The target is an Hpt domain-containing protein from Hyphomicrobiales: MPIDMQALEKLKRVMGGGDEDLRELIESFLEEAPTLITALEHAYAEADHAGARRAAHSLKSNARDMGAMELGETCACIEGCYVAGNLPAASDIGRAKALHAQAAIELSSMLRRGA

The starting design is a nanobody: QVQLVESGGGLVQPGGSLRLSCAASGSNFIFLKAGWYRQAPGKQRELVAHIRLAGRINYADSVKGRFTISRDNAKNTVYLQMNSLKPEDTAVYYCNERHLVIVAGGGDYATVTDSWGQGTQVTVSS

Co-folded model of the target and the binder:
Amino acid sequence: MPIDMQALEKLKRVMGGGDEDLRELIESFLEEAPTLITALEHAYAEADHAGARRAAHSLKSNARDMGAMELGETCACIEGCYVAGNLPAASDIGRAKALHAQAAIELSSMLRRGA
Amino acid sequence: QVQLVESGGGLVQPGGSLRLSCAASGSNFIFLKAGWYRQAPGKQRELVAHIRLAGRINYADSVKGRFTISRDNAKNTVYLQMNSLKPEDTAVYYCNERHLVIVAGGGDYATVTDSWGQGTQVTVSS
Repeated sequence: MPIDMQALEKLKRVMGGGDEDLRELIESFLEEAPTLITALEHAYAEADHAGARRAAHSLKSNARDMGAMELGETCACIEGCYVAGNLPAASDIGRAKALHAQAAIELSSMLRRGA
Repeated sequence: QVQLVESGGGLVQPGGSLRLSCAASGSNFIFLKAGWYRQAPGKQRELVAHIRLAGRINYADSVKGRFTISRDNAKNTVYLQMNSLKPEDTAVYYCNERHLVIVAGGGDYATVTDSWGQGTQVTVSS
């Protein structure tokens, strides 16, 4: 499941129940997450371990807030590899990219339906 | 890739109206935001109106109350309704749109792209 709707309902309640505020947070994620994915991929390819760890950390947090739990878990595993002094597999980077694309499709569809 | 086609420009008298359209086409893209920009001869391109996926709209002060931007999600088309046109509105109008483009393949990837239309001439003259 690309998006955990309970997580989004929780986020909406924390924001005071406003649909417009939630919609703007979703829009911000859609605009900013690709930058983080690119930063992660680039840092991984360049062996910039600190940069990759920072990008994974940010993606983990943002993904969990948006209900993209598989993306969040994948990014947590990537971050954990770097914390342990290890390299994540290239397939972990690829999985993060795919899960981000799936989350983006679902989140954008939700904004279109909520028009 | 996303292609943008503007239409609806032309010659009109002061006080008249025109409606510009910016139709986006392509596959595997998600609309994020769009803007109409204009450039008069010898001047820099300037923002006219901007609309975001979440619905927020902004206008340049010079067009507030006269121009209206809107989007038809089903048609992937952004419009600029221009009323009470003045000679200073004469310019080439460009649409600019930002999209997430999904690259097909076992683990689809989304990248952000900015696209520009080719421009449409608007002339306001007596």

Numbering is sequential along each chain. All structures and outcomes here come from computation, with no laboratory measurement behind them.

The nanobody sits against the target's helices. In CDR1, Ile30 and Leu32 make hydrophobic contacts, and Lys33 forms a salt bridge with target Glu31. CDR2 covers target Arg23, Glu24, Glu27 and Leu111, while CDR3 reaches Pro34, Lys97, Ala101 and Ile105. Substitutions are always in the binder, and each mutant is compared with the parent sequence, the best design so far.

## Mutant 1

What does Leu32Ile/Arg52Thr/Tyr109Arg/Ala110Gly do? The original residues contact target Leu30, Glu27, Lys97 and Ala101, respectively.

Result: A large predicted loss, with no reliable pose. Removing Arg52's salt bridge and placing a positive charge near Lys97 are plausible causes.

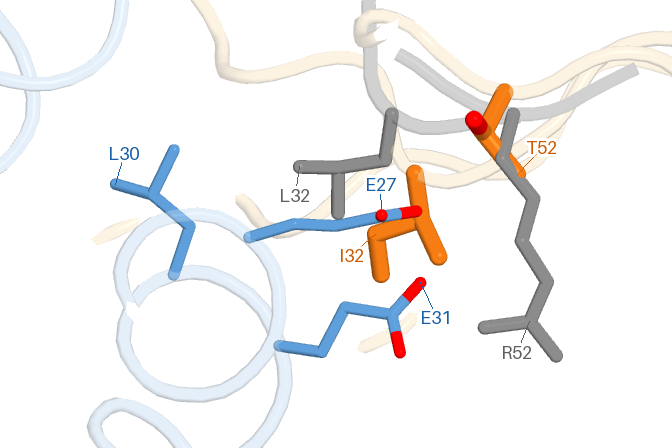
Arg52Thr and Leu32Ile overlaid on the parent pose near target Glu27, Leu30 and Glu31, with old side chains gray, new ones orange and target residues blue. In every panel, a dashed line is a polar contact in that particular model; the discussion ignores those that don't recur across predictions.

## Mutant 2

How does Leu53Ile/Arg56Phe fare in CDR2? Leu53 rests on target Leu111, and Arg56 grazes Glu24.

Result: It is predicted to bind much more tightly and becomes the parent sequence. Ile53 adds target Glu27 and Ser108 to its contacts, and Phe56 lies against Glu20 and Glu24. Both may improve packing, since even glutamate offers nonpolar carbons to lean on.

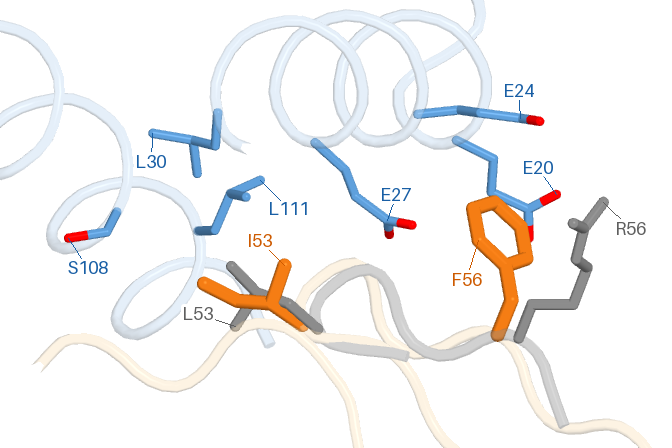
Leu53Ile and Arg56Phe with target Glu20, Glu24, Glu27, Ser108 and Leu111.

## Mutant 3

What follows from Ile30Val/Gly106Glu? Ile30 now packs against target Ala104, Ile105 and Ser108, while Gly106 has no lasting contact.

Result: The mutant ranks worse. Val30 only brushes target Ser108 and Arg112, and Glu106 finds no partner. The shorter valine probably leaves the patch underfilled, though Glu106 could also contribute.

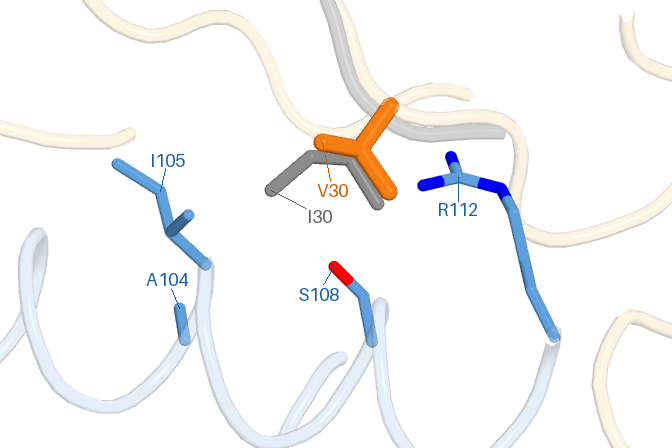
Ile30Val with target Ala104, Ile105, Ser108 and Arg112.

## Mutant 4

What about Ile53Leu/Asn58Lys? Ile53 touches target Glu27, Ser108 and Leu111, whereas Asn58 makes no stable contact.

Result: The calculation disfavors it. Leu53 gives up Glu27, and Lys58 stays unengaged. This suggests that isoleucine's branching fits the site better.

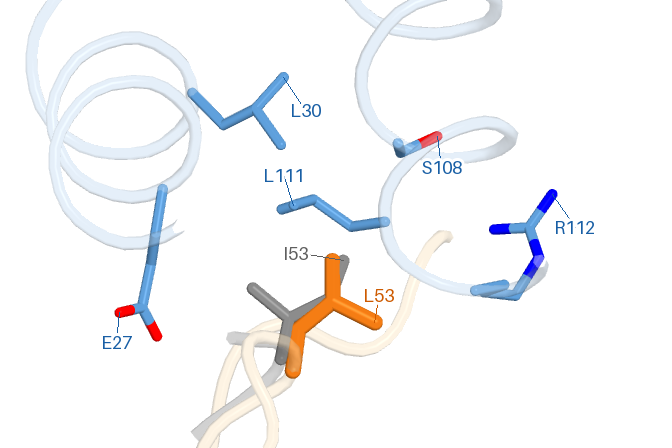
Ile53Leu with target Glu27, Ser108 and Leu111.

## Mutant 5

How does Ile30Val/Ile53Leu/Leu100Ile/Ala110Ser compare? Besides the two isoleucines just described, it alters Leu100, on target Pro34, and Ala110, lightly touching Pro34, His100 and Ala101.

Result: It is predicted to bind far more weakly and cannot be placed with confidence. Several small packing defects may add up.

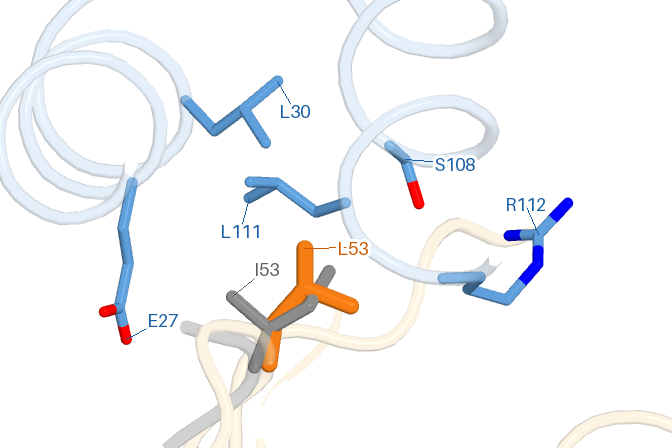
Ile53Leu among target Glu27, Leu30, Ser108 and Leu111.

## Mutant 6

What happens with Ile53Val/Arg98Thr? Ile53 sits between target Glu27, Ser108 and Leu111, and Arg98 in CDR3 forms a salt bridge with Glu31.

Result: It ranks far worse. Val53 gains a backbone hydrogen bond to target Arg23 but loses Ser108. Thr98 has no steady contact, and binder Arg52's bridge to target Glu24 also disappears. Weaker charge pairing on this acidic helix is a likely cause.

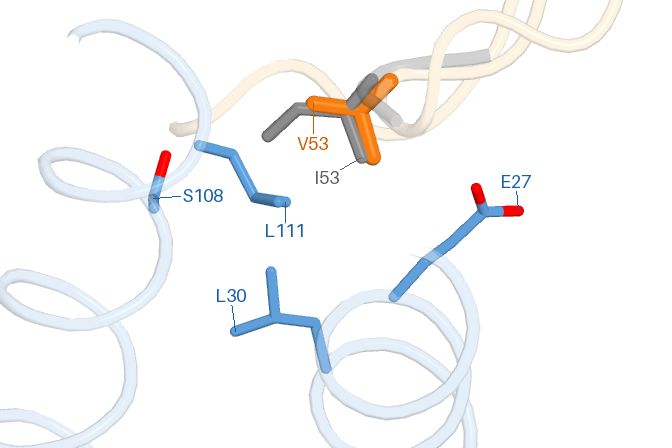
Ile53Val beside target Glu27, Ser108 and Leu111.

## Mutant 7

What is the effect of Leu32Phe/Ile102Arg/Asp108Leu/Tyr109Met? Leu32 packs against target Leu30, Ile102 against Ile105, and Tyr109 against Lys97. Asp108 skims Lys97 and Ala98.

Result: The calculation strongly disfavors it and yields no dependable pose. A bulky ring at 32 and a charge at 102 may disrupt hydrophobic contacts.

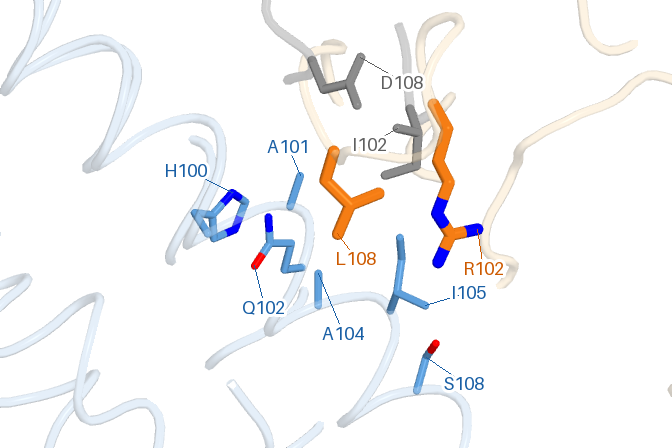
Asp108Leu and Ile102Arg overlaid on the parent pose near target Ala101, Ala104 and Ile105.

## Mutant 8

How does the interface respond to Ala54Tyr/Asp108Phe? Ala54 nestles against target Arg23 and Glu27, with backbone hydrogen bonds to both. Asp108 lies at the edge, by Lys97 and Ala98.

Result: A large predicted loss, leaving the pose uncertain. So close to the helix, position 54 probably lacks room for a ring, although Phe108 may share the blame.

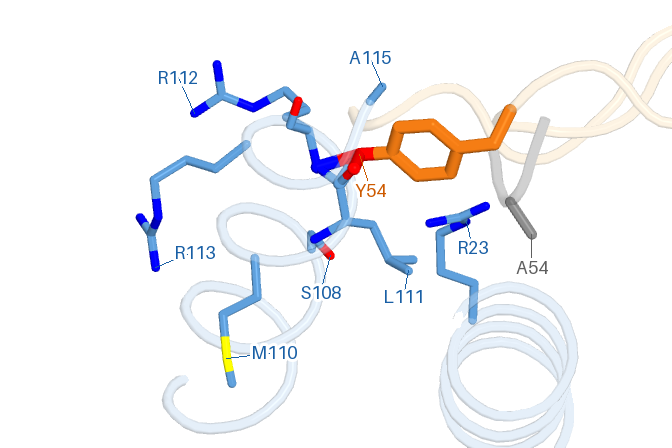
Ala54Tyr with target Arg23, Ser108, Leu111 and Arg112.

## Mutant 9

What does Leu32Phe/Ile102Arg do alone? These positions contact target Leu30 and Ile105.

Result: It is predicted to bind far worse, again without a trustworthy pose. The pair is therefore damaging even without mutant 7's other substitutions. Crowding at 32, burial of charge at 102, or both could be responsible.

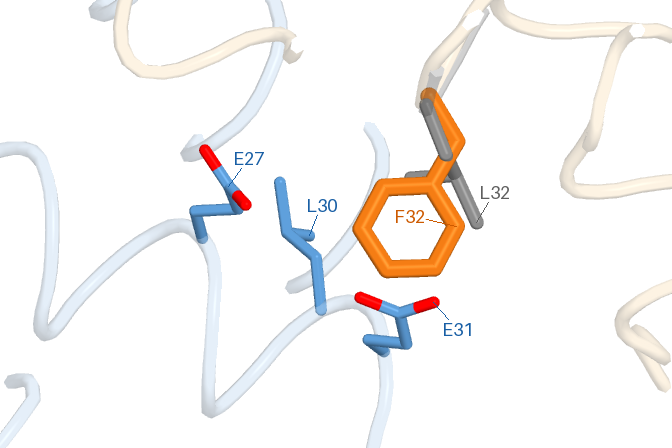
Leu32Phe overlaid on the parent pose near target Glu27, Leu30 and Glu31.

## Mutant 10

What comes of Tyr109Ser/Ala110Ile in CDR3? Tyr109 leans on target Lys97, and Ala110 only just reaches Pro34, His100 and Ala101.

Result: A predicted gain makes this the parent sequence. Ile110 packs against those same residues, while Ser109 merely grazes Lys97 and binder Leu100 leaves target Pro34. Filling the space at 110 seems to outweigh the lost contacts.

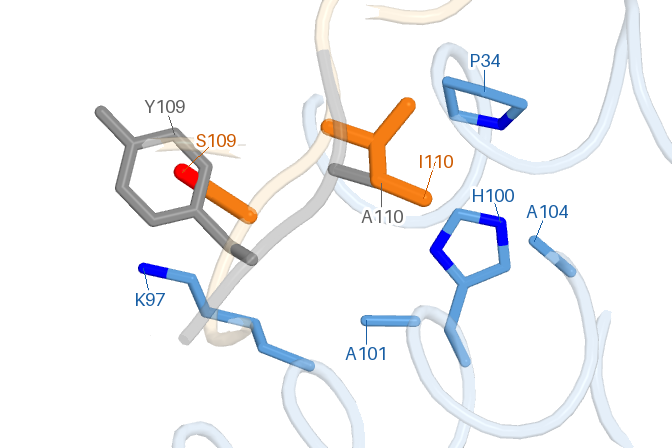
Ala110Ile and Tyr109Ser with target Pro34, Lys97, His100 and Ala101.

## Mutant 11

Where does Arg98Lys/Leu100Phe/Ser109Arg/Ile110Val rank? Arg98 pairs with target Glu31, Leu100 now rests on Leu30, Ser109 is near Lys97, and Ile110 covers Pro34, His100 and Ala101.

Result: It ranks much worse, and no convincing pose emerges. Altered packing or repulsion between Arg109 and target Lys97 could explain this, but the effects cannot be separated.

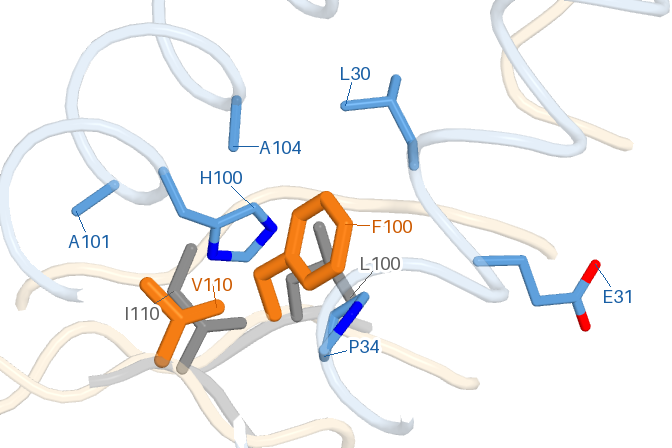
Ile110Val and Leu100Phe with target Leu30, Pro34, His100 and Ala101.

## Mutant 12

How does Asn28Asp/His99Phe/Gly107Asp/Asp108Ile perform? Asn28 and His99 have no persistent target contact, while Gly107 and Asp108 brush target Lys97 and Ala98.

Result: The calculation favors it, and it becomes the parent sequence. Asp107 packs against Lys97 and forms a salt bridge with it, the likeliest source of the gain. Ile108 lightly touches Lys97 and Ala101. Asp28 and Phe99 stay unengaged, so contacts explain no role for them.

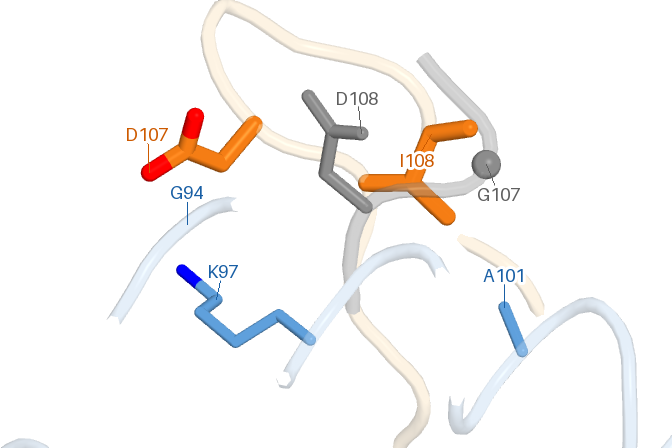
Gly107Asp and Asp108Ile near target Gly94, Lys97 and Ala101, with the old binder overlaid on the new pose.

## Mutant 13

What does Leu32Gln/Ile108Val change? Leu32 lies against target Leu30 and Glu31, and Ile108 has only its glancing contacts.

Result: It is predicted to bind much more weakly, with no reliable placement. A polar amide beside Leu30 seems more costly than trimming a peripheral side chain.

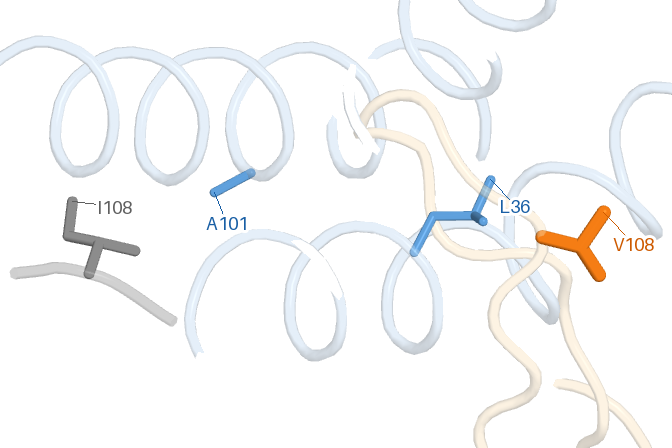
Ile108Val overlaid on the parent pose near target Leu36 and Ala101.

## Mutant 14

What happens with Ala54Trp/Val112Phe? Ala54 still sits against target Arg23 and Glu27, and Val112 contacts Pro34.

Result: The calculation heavily disfavors it and settles on no clear pose. As with tyrosine, a ring probably crowds position 54, and Phe112 may also be too large.

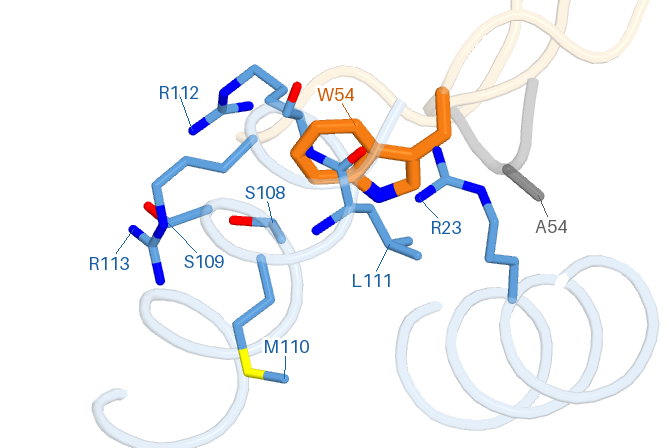
Ala54Trp overlaid on the parent pose near target Arg23, Ser108, Leu111 and Arg112.

## Mutant 15

How does Leu32Asn/Ile110Thr fare? Leu32 covers target Leu30 and Glu31, and Ile110 covers Pro34, His100 and Ala101.

Result: A large predicted loss, with the pose unresolved. Both substitutions put polar groups where hydrocarbon was packed, probably costing water contacts without compensating hydrogen bonds.

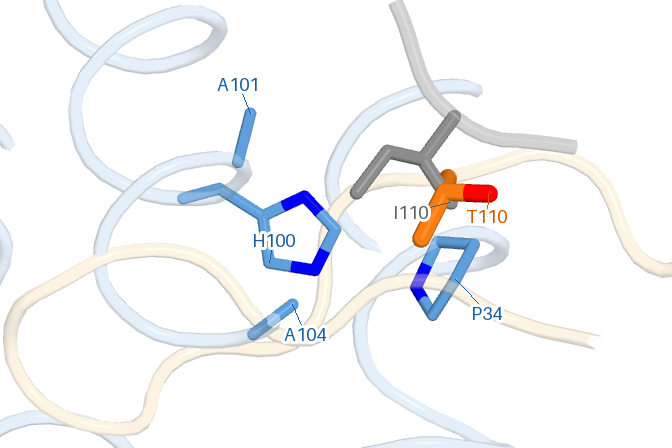
Ile110Thr overlaid on the parent pose near target Pro34, His100, Ala101 and Ala104.

## What this target wants

The best design is mutant 12, which also carries the substitutions of mutants 2 and 10: QVQLVESGGGLVQPGGSLRLSCAASGSDFIFLKAGWYRQAPGKQRELVAHIRIAGFINYADSVKGRFTISRDNAKNTVYLQMNSLKPEDTAVYYCNERFLVIVAGGDISITVTDSWGQGTQVTVSS

It has a confidently modelled interface and is predicted to bind far better than the start.

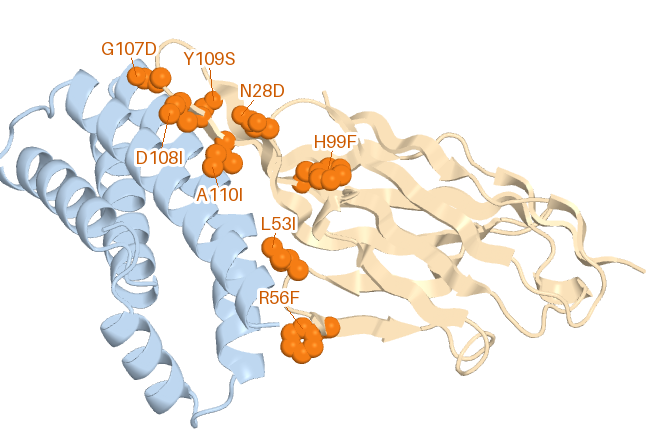
The final complex, with the target pale blue, the binder pale orange and side chains that differ from the start as orange spheres.

The predictions favor aliphatic binder side chains of closely matched shape: Ile30 and Ile102 on target Ile105, Leu32 and Leu100 on Leu30, Ile53 on Ser108 and Leu111, and Ile110 and Val112 around Pro34. They also favor a small Ala54 against the helix and an aromatic Phe56 over target Glu20 and Glu24.

Charges should complement the target. Binder Lys33, Arg52 and Arg98 meet the acidic stripe of Glu24, Glu27 and Glu31, while Asp107 pairs with Lys97.

The predictions argue against rings at 54, replacing Leu32, shortening the isoleucines at 30, 53 and 110, removing the arginines at 52 and 98, and adding arginine at 102 or 109. Every mutant combines substitutions, so these individual preferences remain inferences.